# Substitutions in a minibinder against an archaeal nascent polypeptide-associated complex protein

The target was the nascent polypeptide-associated complex protein from Desulfurococcaceae.

Target sequence: MIPGLSPRDLKKMLKRMGINVVEIDNVEKVIIVTRDKEITIIEPQVMLFDAGKQKIYQIVAEEVEEEKRALGEEKEEIEISEEDVLFVAEQAGVSPDEAREALIKAKGDLAEAILLLKEEKKN

Starting binder: SKSPPDILKEFIDKAAESEEVAERVIEGQKKFAESHGLHHIDIIVLFNPNLSPEERRNMLKLRMVVGAYLVMSIENQ

Predicted structure:
Amino acid sequence: MIPGLSPRDLKKMLKRMGINVVEIDNVEKVIIVTRDKEITIIEPQVMLFDAGKQKIYQIVAEEVEEEKRALGEEKEEIEISEEDVLFVAEQAGVSPDEAREALIKAKGDLAEAILLLKEEKKN
Amino acid sequence: SKSPPDILKEFIDKAAESEEVAERVIEGQKKFAESHGLHHIDIIVLFNPNLSPEERRNMLKLRMVVGAYLVMSIENQ
């Protein structure tokens, strides 16, 4: 790094560039979820560098875990929230359990799940 | 001699003229953190993903500044 450069000097440069630096306190973890894996960053230090239309979250940690997720073919890898289940149940006039099963069949598509359930009710 | 913040800004401005040079600087900063047992992950949030050449240069500068901040914090431990 540049000799003689201090954190105070870096702060001055950041202000001259119009960059706000904000520490995000008390972060227990950061989770990045993709279709095939989950990356968990444990007890990171998180800083936001905010230049307006461009922002960078700097995430620094001693421990990062990566876990593969099951592929969608096995269970369709469907994200079905309780919010979706309750919505479908209300709209189709069925129990939450019936709504959940319909959502699984419809691969998370709310409209298709409701259509399936209404066909079963014959009205 | 020149002030340290002016030296850093000049270095960053010059390095940002070449994406290859800027990326090498950023990679060096990441490797420095890794050599101290730290994982360094930057999540870049763009309001508009279609960046002009000047906006791309400014993004490279921001990334190098973020990396400099990390290196500085490690060195001052």
């Amino acid at each position: 790094m540049i000799p003689g450069l201090s954190p105070r000097d870096l702060k001055k440069m950041l202000k001259r560039m119009g960059i706000n630096v904000v520490e995000i306190d008390n972060v227990e973890k950061v989770i990045i979820v993709t279709r095939d894996k989950e990356i968990t960053i444990i007890e990171p230090q998180v800083m936001l560098f905010d230049a307006g239309k461009q922002k960078i979250y700097q995430i620094v940690a001693e421990e990062v875990e990566e876990e593969k997720r099951a592929l969608g073919e096995e269970k369709e890898e469907i994200e079905i929230s309780e919010e979706d289940v309750l919505f479908v149940a209300e709209q189709a006039g069925v129990s939450p359990d019936e709504a959940r099963e319909a959502l699984i069949k419809a691969k998370g598509d709310l409209a298709e799940a409701i259509l399936l359930l209404k066909e079963e009710k014959k009205n | 001699s020149k002030s340290p913040p002016d030296i850093l800004k000049e270095f960053i401005d010059k390095a940002a003229e070449s994406e290859e040079v800027a990326e090498r600087v950023i990679e060096g900063q990441k490797k420095f953190a890794e050599s101290h047992g730290l994982h360094h992950i930057d999540i870049i949030v763009l309001f508009n993903p279609n960046l002009s050449p000047e906006e791309r240069r400014n993004m490279l500068k921001l990334r190098m500044v973020v990396g400099a901040y990390l290196v500085m914090s490690i060195e001052n431990q």

All structures were computed, and the binding outcomes drawn from them are predictions rather than measurements.

## M59L

Binder M59, in helix 3, lay against target Q54. When it was replaced by leucine, predicted affinity rose. L59 kept that contact and added a backbone hydrogen bond to Q54, while binder L46 also reached Q54 and binder F47 stopped leaning on target K53. The branched, less flexible leucine may have settled the packing around Q54. This mutant became the incumbent, the design to beat.

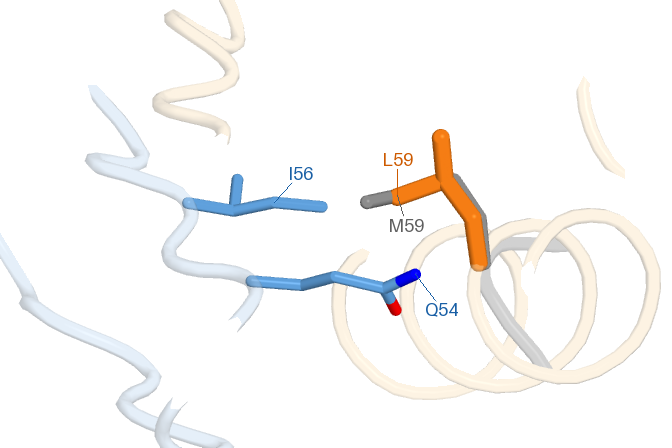
M59L beside target Q54 and I56, with the old side chain gray, the new one orange and target residues blue. These views use one predicted model apiece and draw its polar contacts as dashes; the discussion ignores those that don't recur across predictions.

## A68K

Binder A68, in helix 3, only grazed target L10. Upon A68K, the complex was predicted to form as readily as before. The lysine brushed target L5 and L10, and binder F47 regained its packing with target K53. Position 68 was probably too peripheral to matter much, and alanine stayed.

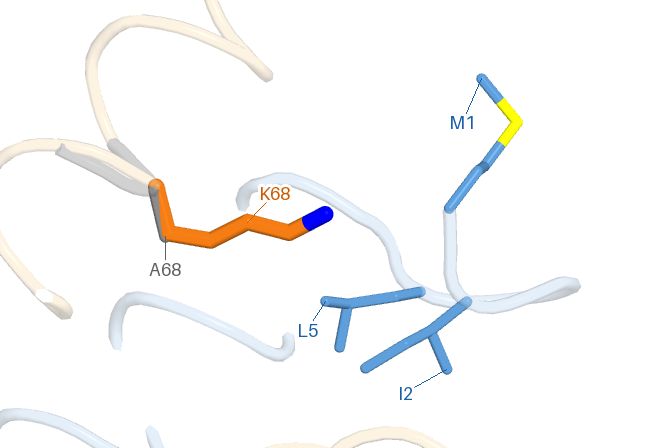
A68K with target M1, I2 and L5.

## V66A

Binder V66, in helix 3, touched target F49, I56 and Q58 and made a backbone hydrogen bond to Q58. With V66A, the binder was expected to bind no differently. Alanine retained F49 and the hydrogen bond, suggesting that valine's extra bulk was dispensable. The incumbent stood.

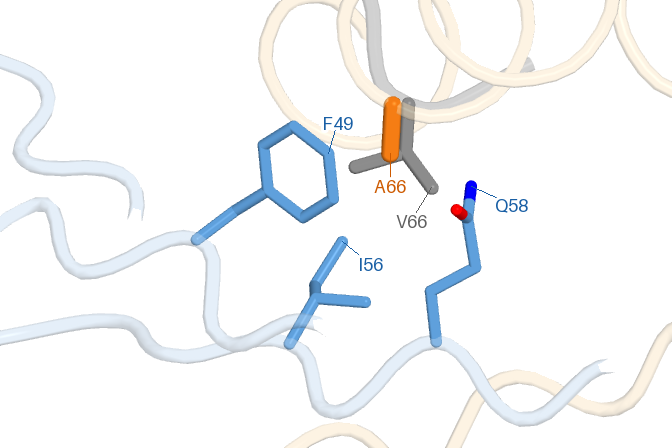
V66A with target F49, I56 and Q58.

## Y69N

Binder Y69, further along helix 3, rested against target L10, M47 and F49. Following Y69N, computed affinity was maintained. Asparagine lost M47 but still met L10 and F49, so this hydrophobic patch apparently did not require an aromatic partner. The substitution was not kept.

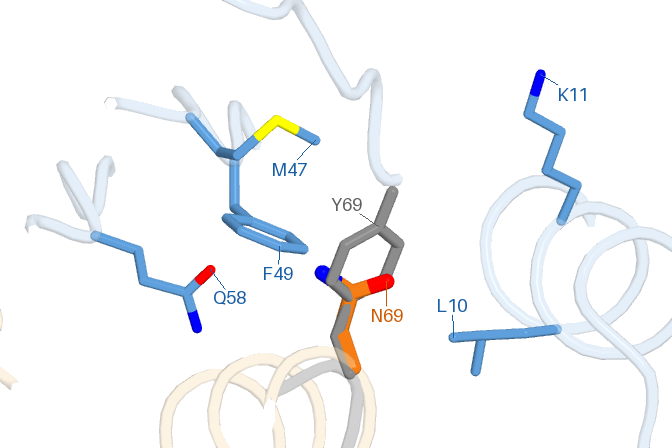
Y69N with target L10, K11, M47, F49 and Q58.

## P4A and I41K

Binder P4, in helix 1, touched target G4 and L5. Binder I41, in the strand, paired its backbone with target I59 and met the target's own I41. Predicted binding by the P4A and I41K mutant trailed far behind the incumbent's. The binder could not be placed reliably, leaving no new contacts to interpret. A charge among the hydrophobic side chains of the paired strands was a plausible cause, but the lost proline could also have contributed. Both substitutions were dropped.

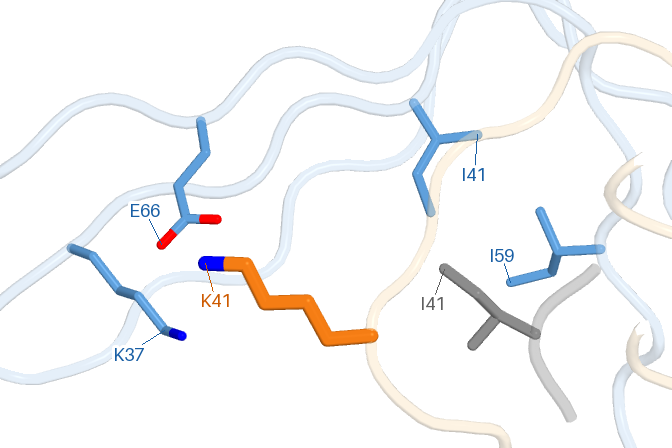
I41K laid onto the earlier design's pose, with target K37, I41, I59 and E66.

## I41L

Binder I41, the neighbor of target I41 and I59, was next changed on its own, to leucine. Through this substitution, modeled affinity held steady. L41 preserved the backbone pairing and shifted its packing from target I41 to I59, while binder F47 again leaned on target K53. A similar aliphatic side chain seemed to serve equally well, and isoleucine remained.

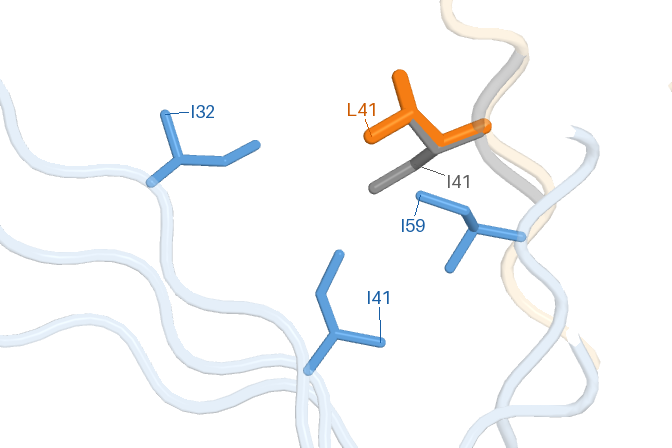
Binder I41L with target I32, I41 and I59.

## F47E

Binder F47, in the loop after the strand, shared a main-chain hydrogen bond with target K53. Upon F47E, the complex was predicted to form more readily. Glutamate kept the bond and also lay against K53, although phenylalanine had done so in earlier mutants without benefit. An acidic group near the lysine was therefore the likelier explanation, even though no salt bridge appeared. F47E was carried forward.

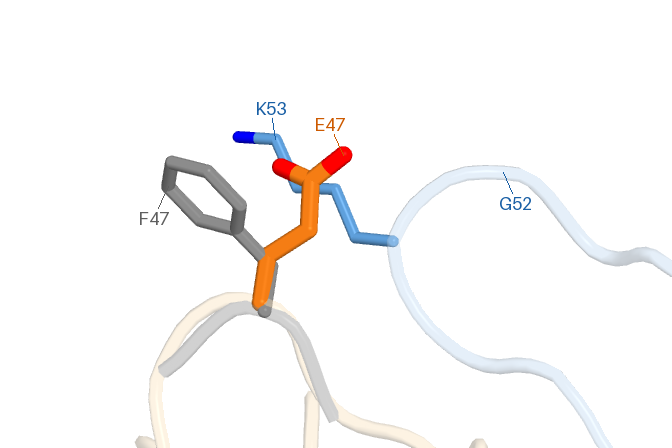
F47E with target G52 and K53.

## I7K

Binder I7, in helix 1, contacted target I2. I7K made no appreciable difference to predicted binding. Lysine still touched I2, presumably with its methylene groups standing in for isoleucine while the amino group stayed in solvent. The incumbent was unchanged.

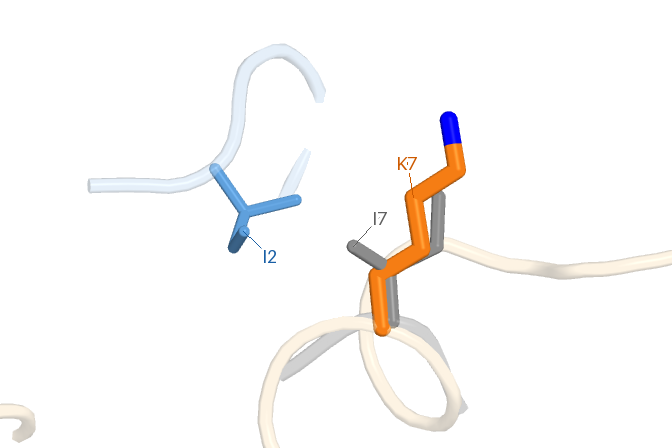
I7K with target I2.

## H40V and V66A

In the incumbent, strand residue H40 skimmed target Q58, I59 and V60, while binder V66 touched target F49, I56 and Q58. Following H40V and V66A, computed affinity increased. V40 lightly touched I59 and V60, and A66 kept F49 and the backbone hydrogen bond to Q58. Binder L62 also reached target K55, and binder V65 reached F49.

V66A alone had been neutral in an earlier background, which pointed to H40V or to the combination. Valine favors β structure and may have steadied the strand. The double mutant became the incumbent.

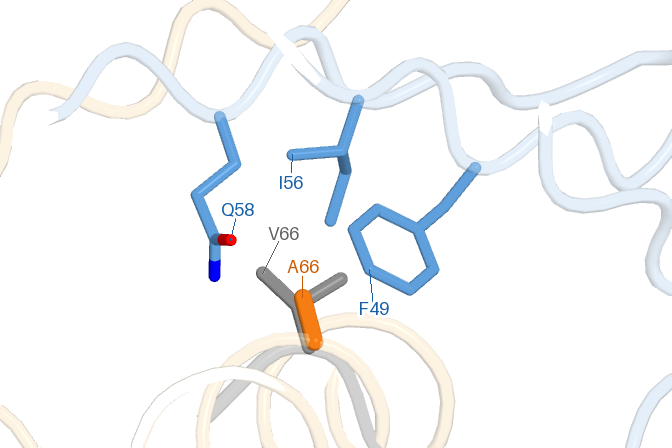
V66A with target F49, I56 and Q58.

## I43W and E55H

Binder I43, in mid-strand, paired its backbone with target Y57 and set its side chain against target I59. Binder E55, in helix 3, made a backbone hydrogen bond to target Q54. Predicted binding by the I43W and E55H mutant fell short of the incumbent's. Both hydrogen bonds survived, but W43 lost I59. The indole may have been too bulky for the junction between the strands, although an effect of E55H could not be excluded. Neither was retained.

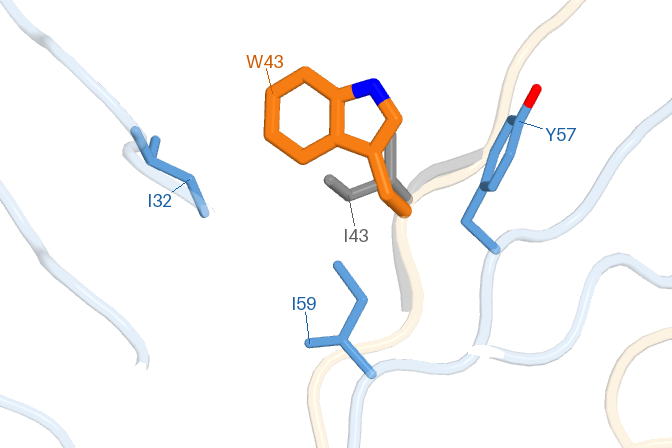
I43W with target I32, Y57 and I59.

## I43Q, V45Q and L59H

Binder I43 and V45 paired with the backbones of target Y57 and K55, their side chains meeting target I59 and Y57, respectively. Binder L59 lay against target Q54. With I43Q, V45Q and L59H in place, predicted affinity fell.

Neither glutamine held a lasting contact with the target, and H59 kept only its backbone hydrogen bond to Q54. Binder P4 and P5 lost contacts near the target's N-terminus, while helix 3 gained some with target M13, L14 and F49. Polar side chains probably loosened the strand pairing, but the three effects could not be separated. The mutant was set aside.

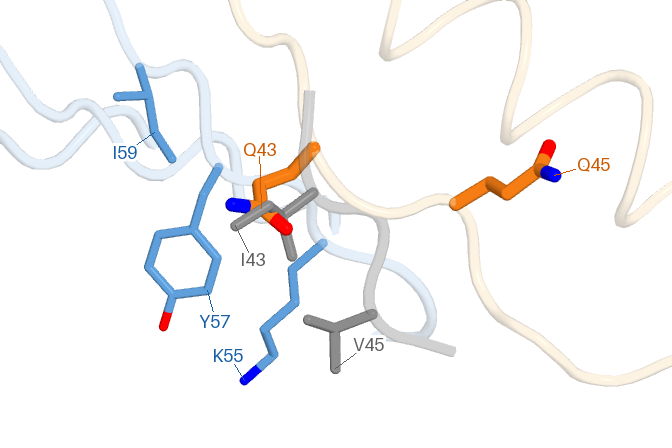
I43Q and V45Q with target K55, Y57 and I59.

## P4S, N58I and L59D

Binder P4 touched target G4 and L5, while in helix 3, N58 grazed target Q54 and L59 rested against it. Upon P4S, N58I and L59D, the complex was expected to form less readily. S4 kept L5 but lost G4, and D59 retained only the backbone hydrogen bond to Q54. I58 now lay against Q54, and binder L62 reached target F49. Losing leucine's packing or proline's rigidity may have outweighed those gains. The incumbent stayed.

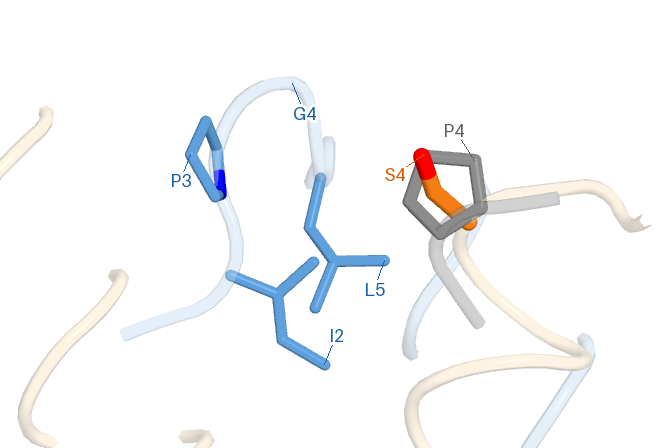
P4S with target I2, P3, G4 and L5.

## L62W

Binder L62, in helix 3, nestled among target I19, A51, Q54, K55 and I56. L62W made predicted binding worse. Tryptophan lost K55 and I56, and the backbone hydrogen bonds from binder E55 and L59 to Q54 disappeared. Binder K9 also left target M17, although binder V65 gained target M13. The large ring likely wedged the helix away from a site sized for leucine, and L62 was kept.

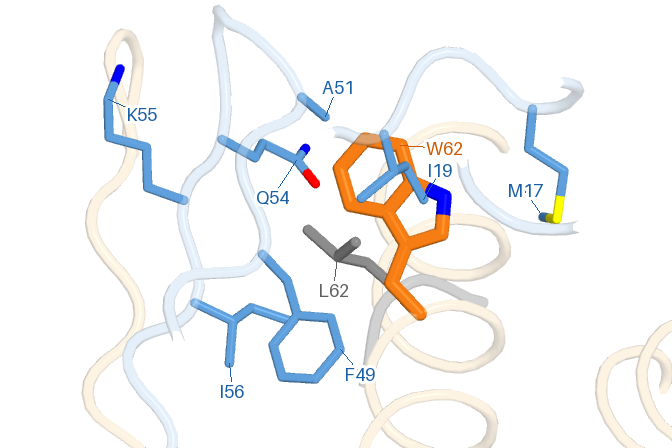
L62W with target M17, I19, F49, A51, Q54, K55 and I56.

## D42V

Binder D42, in the strand, touched target I56. Following D42V, modeled affinity stayed level with the incumbent's. Valine only skimmed target I56 and Y57, and binder I44 lost I56. Any gain in strand propensity may have been offset by looser packing. The substitution was not adopted.

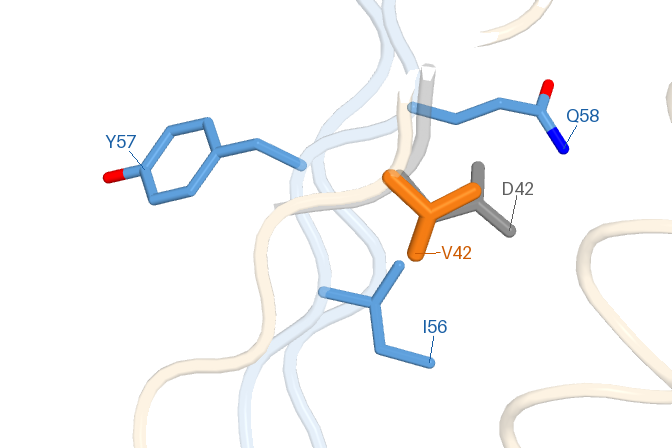
D42V with target I56, Y57 and Q58.

## D6E, K9M and M72A

In the incumbent's helix 1, D6 had no persistent partner on the target, and K9 touched target M13 and M17. Binder M72, in helix 3, spanned target M1, L5, S6, P7 and L10. Predicted binding by the D6E, K9M and M72A mutant surpassed that of the incumbent.

E6 now met M13, M9 kept M17, and A72 kept L5 and P7. Binder P5 and L8 gained target L10 and binder Y69 gained target P7, while binder L8, I43 and I44 lost target M13, I59 and I56, respectively. A smaller residue at 72 may have let its neighbors close around the target's N-terminal helix, and methionine may have suited that greasy surface better than lysine. No single substitution could be credited, and all three were carried forward.

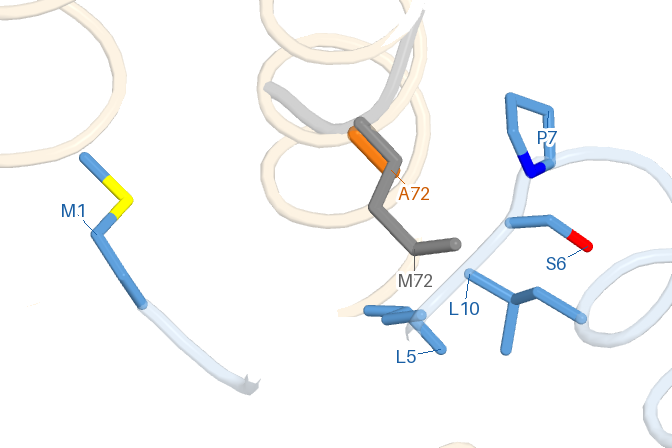
M72A with target M1, L5, S6, P7 and L10.

## S73K

Binder S73, in helix 3, made glancing contact with target P7. When it became lysine, computed affinity held steady. K73 lay against P7 and hydrogen-bonded to target Q45, but such a bond may only have repaid the cost of ordering and desolvating a long side chain. Serine was retained.

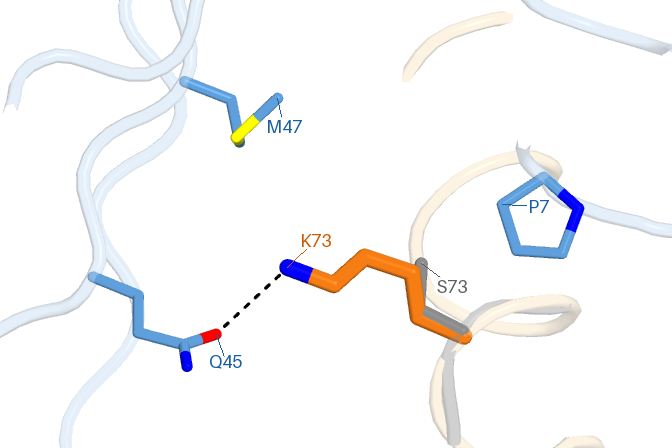
S73K with target P7, Q45 and M47.

## The final design and what the predictions favored

The best design overall carried D6E, K9M, H40V, F47E, L59 from M59L, V66A and M72A. It was predicted to bind far better than the start, and its interface was modeled with confidence.

Final binder: SKSPPEILMEFIDKAAESEEVAERVIEGQKKFAESHGLHVIDIIVLENPNLSPEERRNLLKLRMVAGAYLVASIENQ

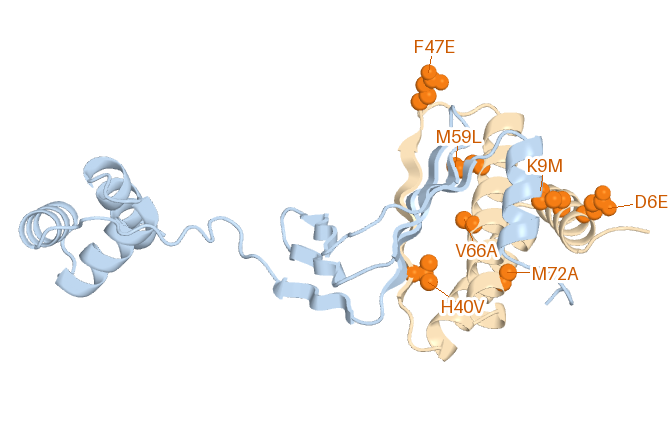
The whole final complex, with the target pale blue, the binder pale orange and side chains that differ from the start as orange spheres.

The predictions favored a binder strand and adjoining loop whose residues 39, 41, 43, 45 and 47 paired with the backbones of target A61, I59, Y57, K55 and K53. Moderately sized aliphatic side chains suited this edge: isoleucine or leucine at binder position 41, isoleucine at 43, and valine at 40 and 45. Glutamate was preferred to phenylalanine at 47, beside target K53.

In binder helix 3, they favored leucine at 59 against target Q54 and leucine at 62 near target I19 and I56. Alanine sufficed at binder positions 66 and 72. The best design's helix 1 met the target's N-terminal region through P4, P5, E6, I7, L8 and M9. Binder positions 7, 42, 68, 69 and 73 tolerated the substitutions tried, with no predicted gain.

The clearest thing to avoid was tryptophan at binder position 62. The predictions also disfavored mutants with lysine at 41, tryptophan or glutamine at 43, glutamine at 45, histidine or aspartate at 59, or no proline at 4, though each of those changes was seen only alongside others.